User: The target is the hybrid sensory histidine kinase BarA from Rosistilla.

Target sequence: MNEEHSLRFANALKRLSGDAELLTAMASIVSDDAPEIVTELETQLQAGDTTAIVAAAHKLKGMCSTFEEGHPVSLLEDVIHSARGGAVDEARITYSRCAPEIHELLQEIANLRDG

Starting nanobody sequence: QVQLQESGGGLVQPGGSLRLSCAASGFDIADNVMNWVRQAPGEGREWVSSIRVFLNVTYYADSVKGRFTIARDNVKNTLYLLMDSLKSDDTAVYYCARSYQAGFWSINYLDSWGQGTQVTVSS

Modelled complex:
Amino acid sequence: MNEEHSLRFANALKRLSGDAELLTAMASIVSDDAPEIVTELETQLQAGDTTAIVAAAHKLKGMCSTFEEGHPVSLLEDVIHSARGGAVDEARITYSRCAPEIHELLQEIANLRDG
Amino acid sequence: QVQLQESGGGLVQPGGSLRLSCAASGFDIADNVMNWVRQAPGEGREWVSSIRVFLNVTYYADSVKGRFTIARDNVKNTLYLLMDSLKSDDTAVYYCARSYQAGFWSINYLDSWGQGTQVTVSS
């Protein structure tokens, strides 16, 4: 893991007791699995299935939380809360705001895998 | 039968603008993730932008962010790429494509393609 990646995910590395190999391994798993989970979340947001929205958003949040506990990952918590409350349109709006930033985070995570 | 037809390419000076169109038939773009991909001479294909059409959630490659805008018209079943501040590095054949997953990771998720439209930015 190079110095640039160490800086971006310094807090994540600290939470793993400095285990850079573990962080990289987790980055590989997230990068392999996240596209399907994002697809599922977006599909269920379109369908309006609140139970499926919660399940997919929780899964995506869990994967990303290793690397970032704050923005944009914290907005997935808001998506979950809105969907649990039946507020599907609110969940859609919140997701639309954070989705580009979630994509950027996932790209940064994938860069850890590559070097 | 799924068909995609790109148009709107051409020759433009650096700093110029173009609007690409992709007319879709055989499926509703509203139910899909739609993508723009480009291929410069002698290079591999490069993902440019994606949209989850129903949600209007858009994604951009870093190389085009802030300059390009993906858009759609569900009534015309047509995808657009609005390109501003064009650079010589943007010279490529531009393809629209449909994905079976969100396409922001790689072109590996794309299952239908158009024929492409040439964009040339001359310096």

Advisor: All structures and binding effects here are inferred by computation, not observed.

User: What happens with Y to W at position 59, in the binder's CDR2?

Advisor: The calculation strongly disfavors it. Y59 hydrogen-bonds to target E42 and lies against target A99, P100 and H103, whereas the mutant has no reliable placement. Tryptophan lacks the hydroxyl and is bulkier, so it probably fits this helical surface poorly. The starting design remains the template.

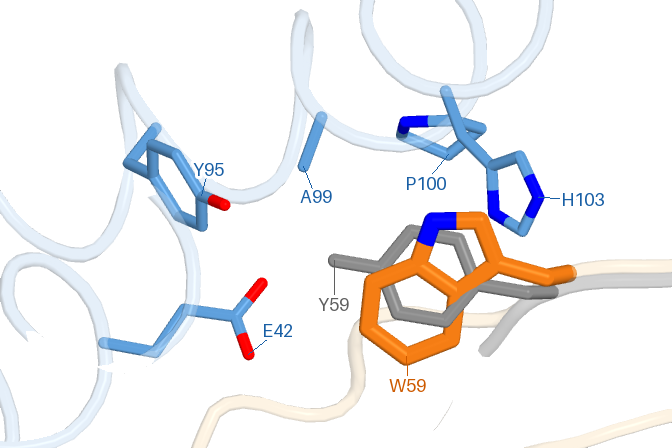
Y to W at position 59, with the old side chain gray, the new one orange, and target E42, Y95, A99, P100 and H103 blue. These views use one predicted model apiece and draw its polar contacts as dashes; the text goes by what most predictions agree on, which may be fewer bonds.

User: What about A to N at position 30, in CDR1, with Y to T at position 100, in CDR3?

Advisor: This mutant is favored and becomes the template. Binder residue 30 only grazes target Q46 in either form, and binder residue 100 makes no lasting contact. The binder's L55 gains packing against target Y95, but neither change can be credited alone.

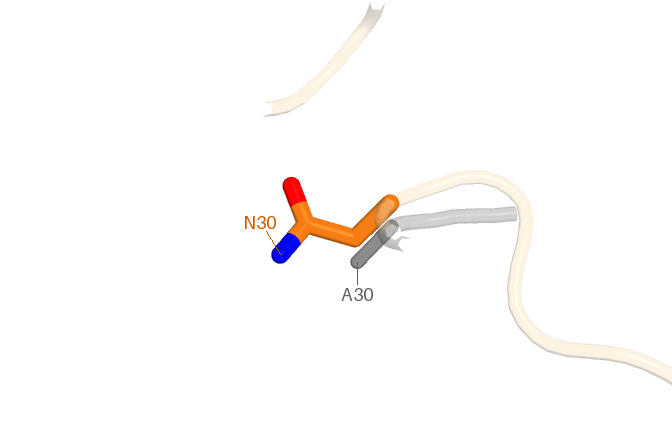
A to N at position 30, with no target residue near enough to draw.

User: And L to V at position 55, in CDR2, with A to S at position 102, in CDR3?

Advisor: The pair is heavily disfavored. In the template, L55 contacts target E42, L45, R92 and Y95, and its backbone hydrogen-bonds to target S96. The backbone of binder A102 bonds to target T39. The mutant cannot be placed confidently. Valine may be too short, although serine could also contribute.

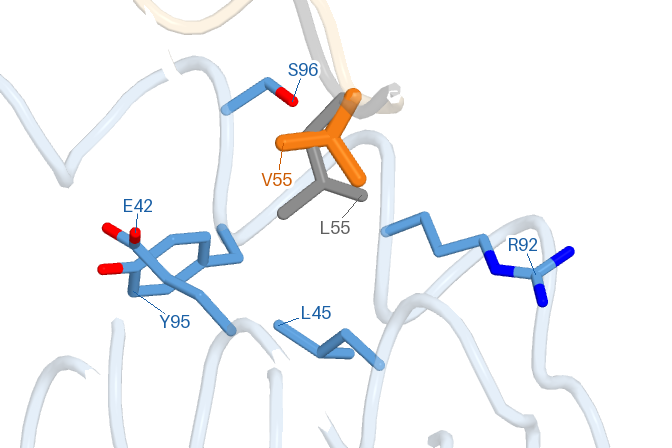
L to V at position 55, overlaid on the template's pose beside target E42, L45, R92, Y95 and S96.

User: How does R to H at position 52, in CDR2, fare with A to K at position 102?

Advisor: It is strongly disfavored too. Binder R52 forms a salt bridge with target E42, and with these changes no dependable complex emerges. Histidine is shorter and mostly neutral, so it probably cannot keep that bridge, while lysine may crowd the backbone's approach to target T39.

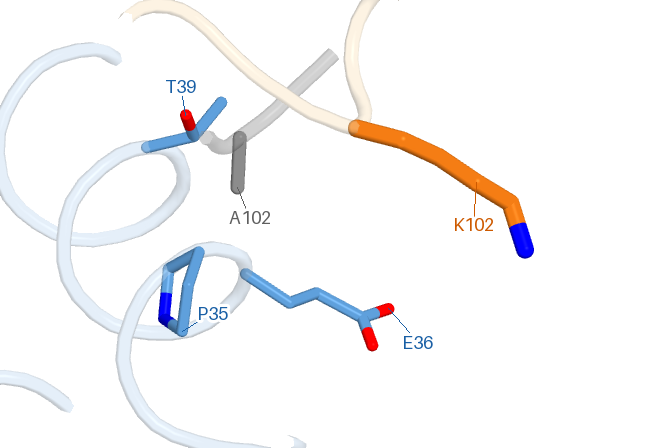
A to K at position 102, overlaid on the template's pose beside target P35, E36 and T39.

User: What about R to N at position 52 with W to Y at position 105, in CDR3?

Advisor: The calculation disfavors this mutant. Binder N52 offers target E42 a hydrogen bond in place of the salt bridge. Binder W105 covers target P35, H103 and L106, while tyrosine reaches only H103. The backbone bond from binder L55 to target S96 also disappears. Lost charge and lost nonpolar surface may both matter.

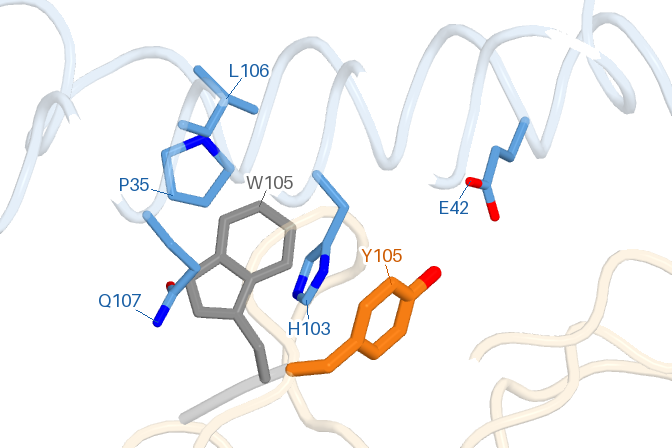
W to Y at position 105, near target P35, E42, H103, L106 and Q107.

User: And N to S at position 30 with F to I at position 104, in CDR3?

Advisor: These changes are favored, and both enter the template. Binder residue 104 shifts its packing from target V38 to P35, whose ring may suit a branched aliphatic side chain. Binder S30 has no steady contact, giving up a faint touch on target Q46, and binder Y59 gains a hydrogen bond to target Y95.

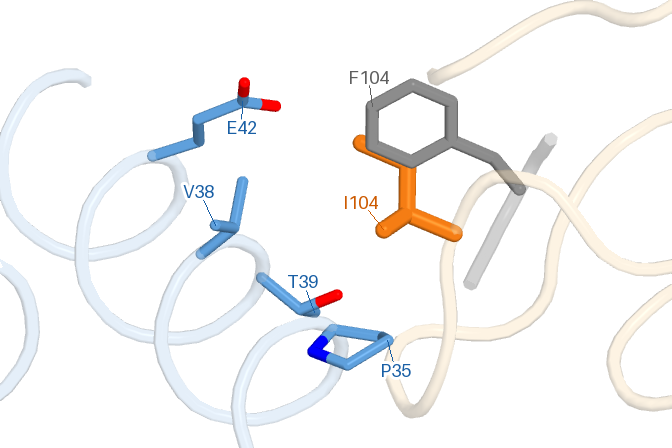
F to I at position 104, near target P35, V38, T39 and E42.

User: What does I to F at position 104 do by itself?

Advisor: It is strongly disfavored. The side chain returns from target P35 to V38. Because binder S30 stays in place, this isolates position 104 and shows a predicted preference for isoleucine over phenylalanine.

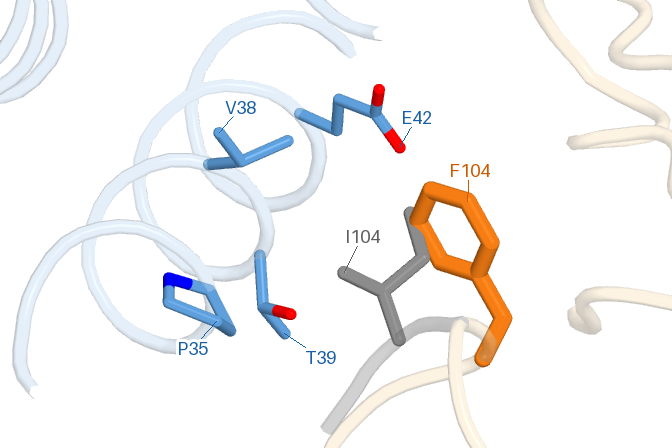
I to F at position 104, near target P35, V38, T39 and E42.

User: How about Y to H at position 59 with Y to N at position 109, in CDR3?

Advisor: The calculation disfavors it by a wide margin and finds no convincing arrangement. Binder Y59 hydrogen-bonds to both target E42 and Y95, which the shorter histidine may be unable to reach. Binder Y109 has no stable contact in this template, but its replacement could still matter.

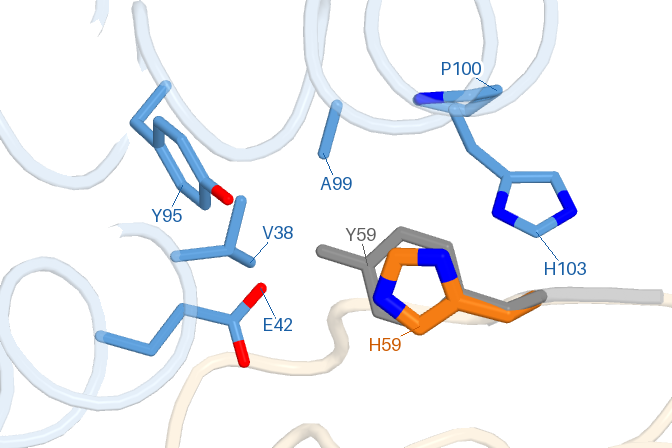
Y to H at position 59, among target V38, E42, Y95, A99, P100 and H103.

User: What about L to I at position 110, in CDR3?

Advisor: This change is favored and joins the template. Neither side chain holds a contact with the target, but the neighboring binder Y109 now rests against target P35. Branching closer to the backbone may adjust the loop, which would make the benefit indirect.

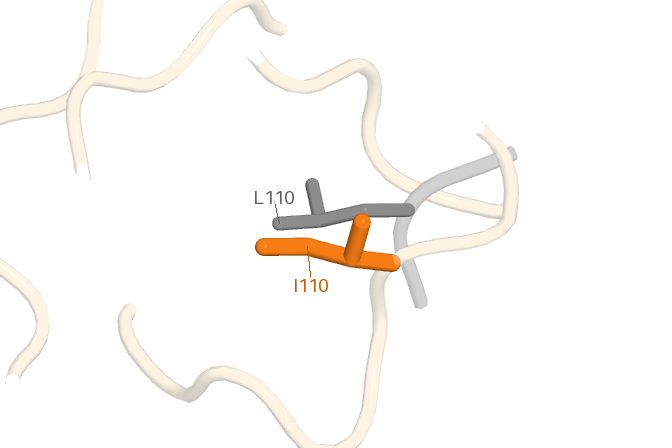
L to I at position 110, with no target residue near enough to draw.

User: And Y to H at position 59 with W to N at position 105?

Advisor: That mutant is strongly disfavored, and its placement is uncertain. Histidine puts the hydrogen bonds of binder Y59 at risk, while small, polar asparagine seems a poor substitute for a tryptophan spanning target P35, V38, H103 and L106. The two effects cannot be separated.

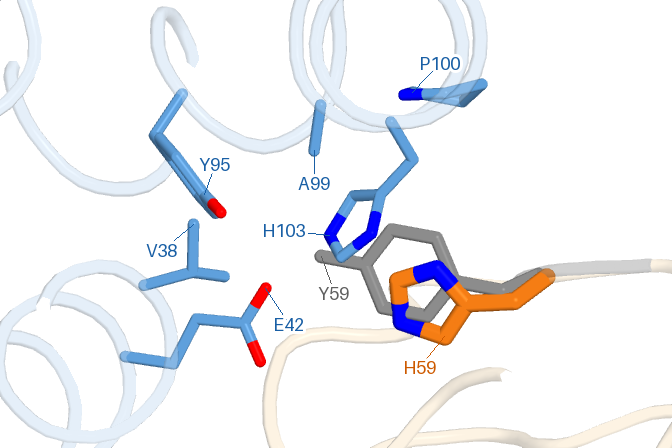
Y to H at position 59, facing target V38, E42, Y95, A99, P100 and H103.

User: What happens with Q to T at position 101 and I to V at position 104, both in CDR3?

Advisor: The calculation heavily disfavors them. Binder residue 101 still brushes target T39, and V104 still meets target P35, but binder Y109 loses its contact with that proline. Shorter side chains may loosen the loop's packing, though the contacts hardly explain so large an effect.

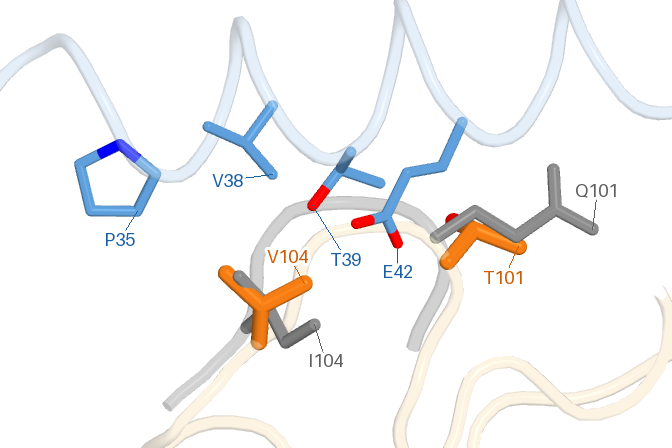
I to V at position 104 and Q to T at position 101, near target P35, V38, T39 and E42.

User: And F to L at position 54, in CDR2, with I to S at position 104?

Advisor: This pair is strongly disfavored, leaving no trustworthy model of the complex. In the template, F54 lies against target Q46 and R92, and I104 against target P35. Leucine lacks a flat face for those long side chains, and serine offers little nonpolar surface, so either could be responsible.

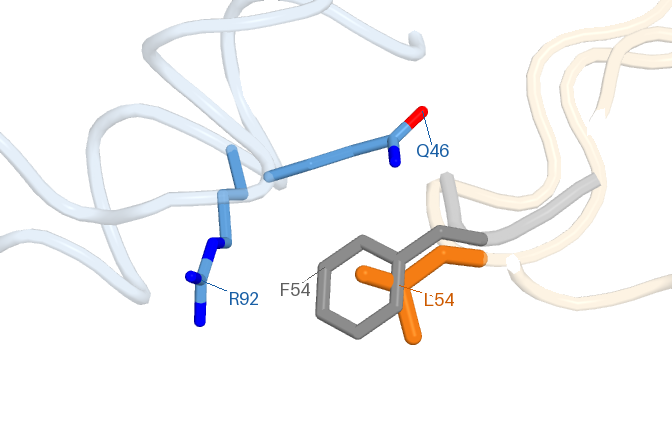
F to L at position 54, beside target Q46 and R92.

User: How about S to N at position 30 with W to Y at position 105?

Advisor: It is disfavored by a large margin. Binder residue 30 skims target Q46 either way. Binder Y105 keeps target P35 and H103 but misses V38 and L106. Elsewhere, binder W47, Y59 and I104 lose their links to target H103, Y95 and P35, respectively, although binder V57 gains target A99. The smaller ring may unsettle the wider interface.

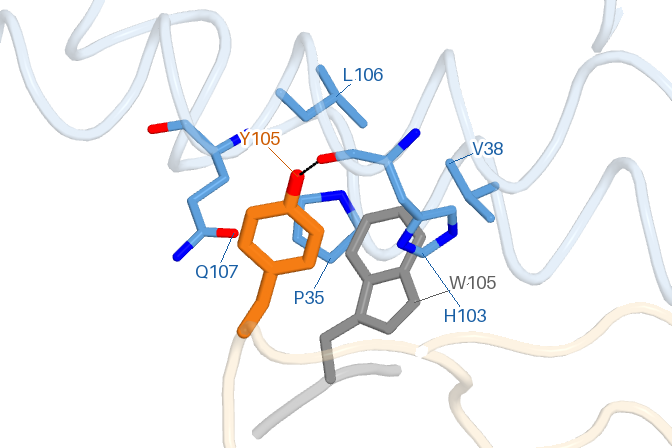
W to Y at position 105, near target P35, V38, H103, L106 and Q107.

User: What does L to F at position 55 do?

Advisor: The calculation strongly disfavors it. Leucine nestles among target E42, L45, R92 and Y95, but phenylalanine yields no reliable pose. Together with the earlier valine mutant, which carries another change too, this suggests a site suited to leucine's size and shape.

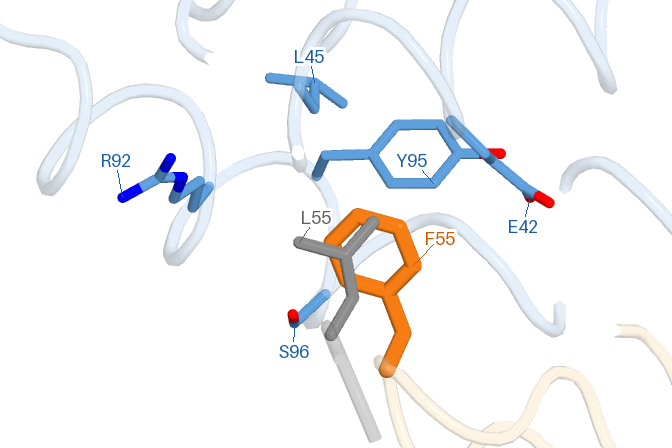
L to F at position 55, among target E42, L45, R92, Y95 and S96.

User: And V to I at position 33, in CDR1?

Advisor: That is strongly disfavored. Binder V33 lightly touches target E42, whereas isoleucine makes no consistent contact, and binder Y59 loses its packing on target P100. Added bulk might disturb nearby side chains, but these small differences leave the size of the penalty unexplained.

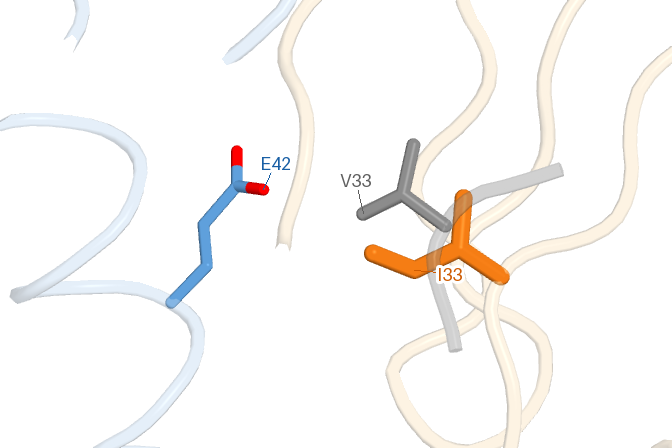
V to I at position 33, near target E42.

User: What about I to S at position 104 with W to Y at position 105?

Advisor: The mutant is heavily disfavored. Binder S104 leaves target P35 and merely grazes T39. Binder Y105 abandons the tryptophan's patch to pack against and hydrogen-bond with target E42. Binder V57 gains target A99, but binder W47 loses target H103, and binder L55 and Y59 lose their links to target Y95. The new polar contact apparently cannot replace the lost packing.

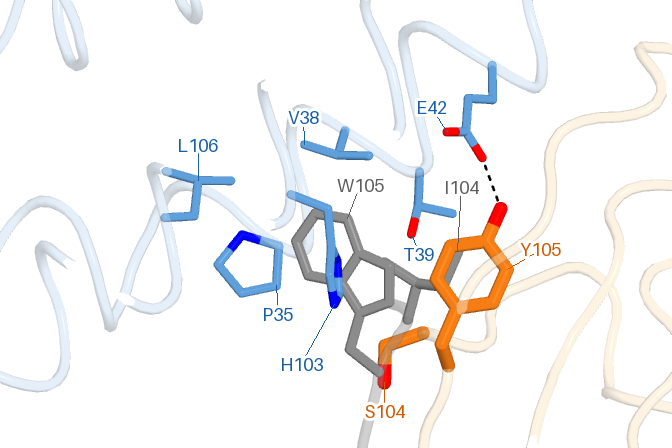
W to Y at position 105 and I to S at position 104, near target P35, V38, T39, E42, H103 and L106.

User: Which design comes out best, and what does this target want?

Advisor: The best is the template carrying A to S at position 30, Y to T at position 100, F to I at position 104 and L to I at position 110. It is strongly favored over the start, with a confidently predicted interface.

Its sequence: QVQLQESGGGLVQPGGSLRLSCAASGFDISDNVMNWVRQAPGEGREWVSSIRVFLNVTYYADSVKGRFTIARDNVKNTLYLLMDSLKSDDTAVYYCARSTQAGIWSINYIDSWGQGTQVTVSS

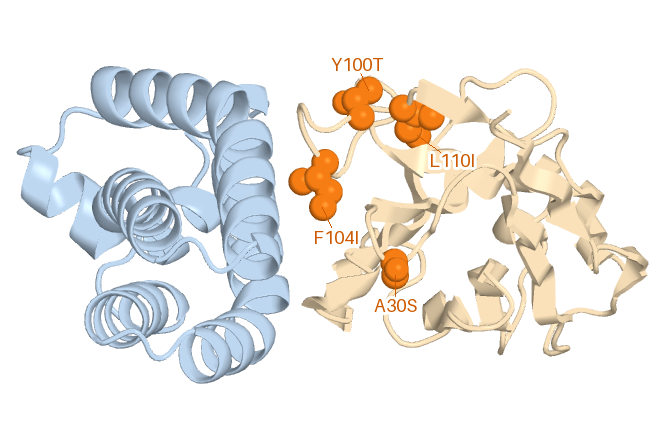
The final complex, with the target pale blue, the binder pale orange and side chains that differ from the start as orange spheres.

In the binder's CDR2, the predictions favor positively charged R52 against target E42, aromatic F54 against target Q46 and R92, and medium-sized, aliphatic L55 beside target L45. Binder V57 covers target Y95 and S96, while Y59 combines ring packing with hydrogen bonds to target E42 and Y95.

In CDR3, they favor nonpolar coverage of target P35 by binder I104, W105 and Y109, apparently supported by I110. The broad tryptophan also reaches target V38, L106 and H103, the last shared with the binder's framework W47.

The changes to avoid, as modelled, are larger residues at binder positions 33, 55 and 59, and phenylalanine at 104. Smaller or more polar replacements at the main contact positions are also disfavored, though that evidence comes from paired changes.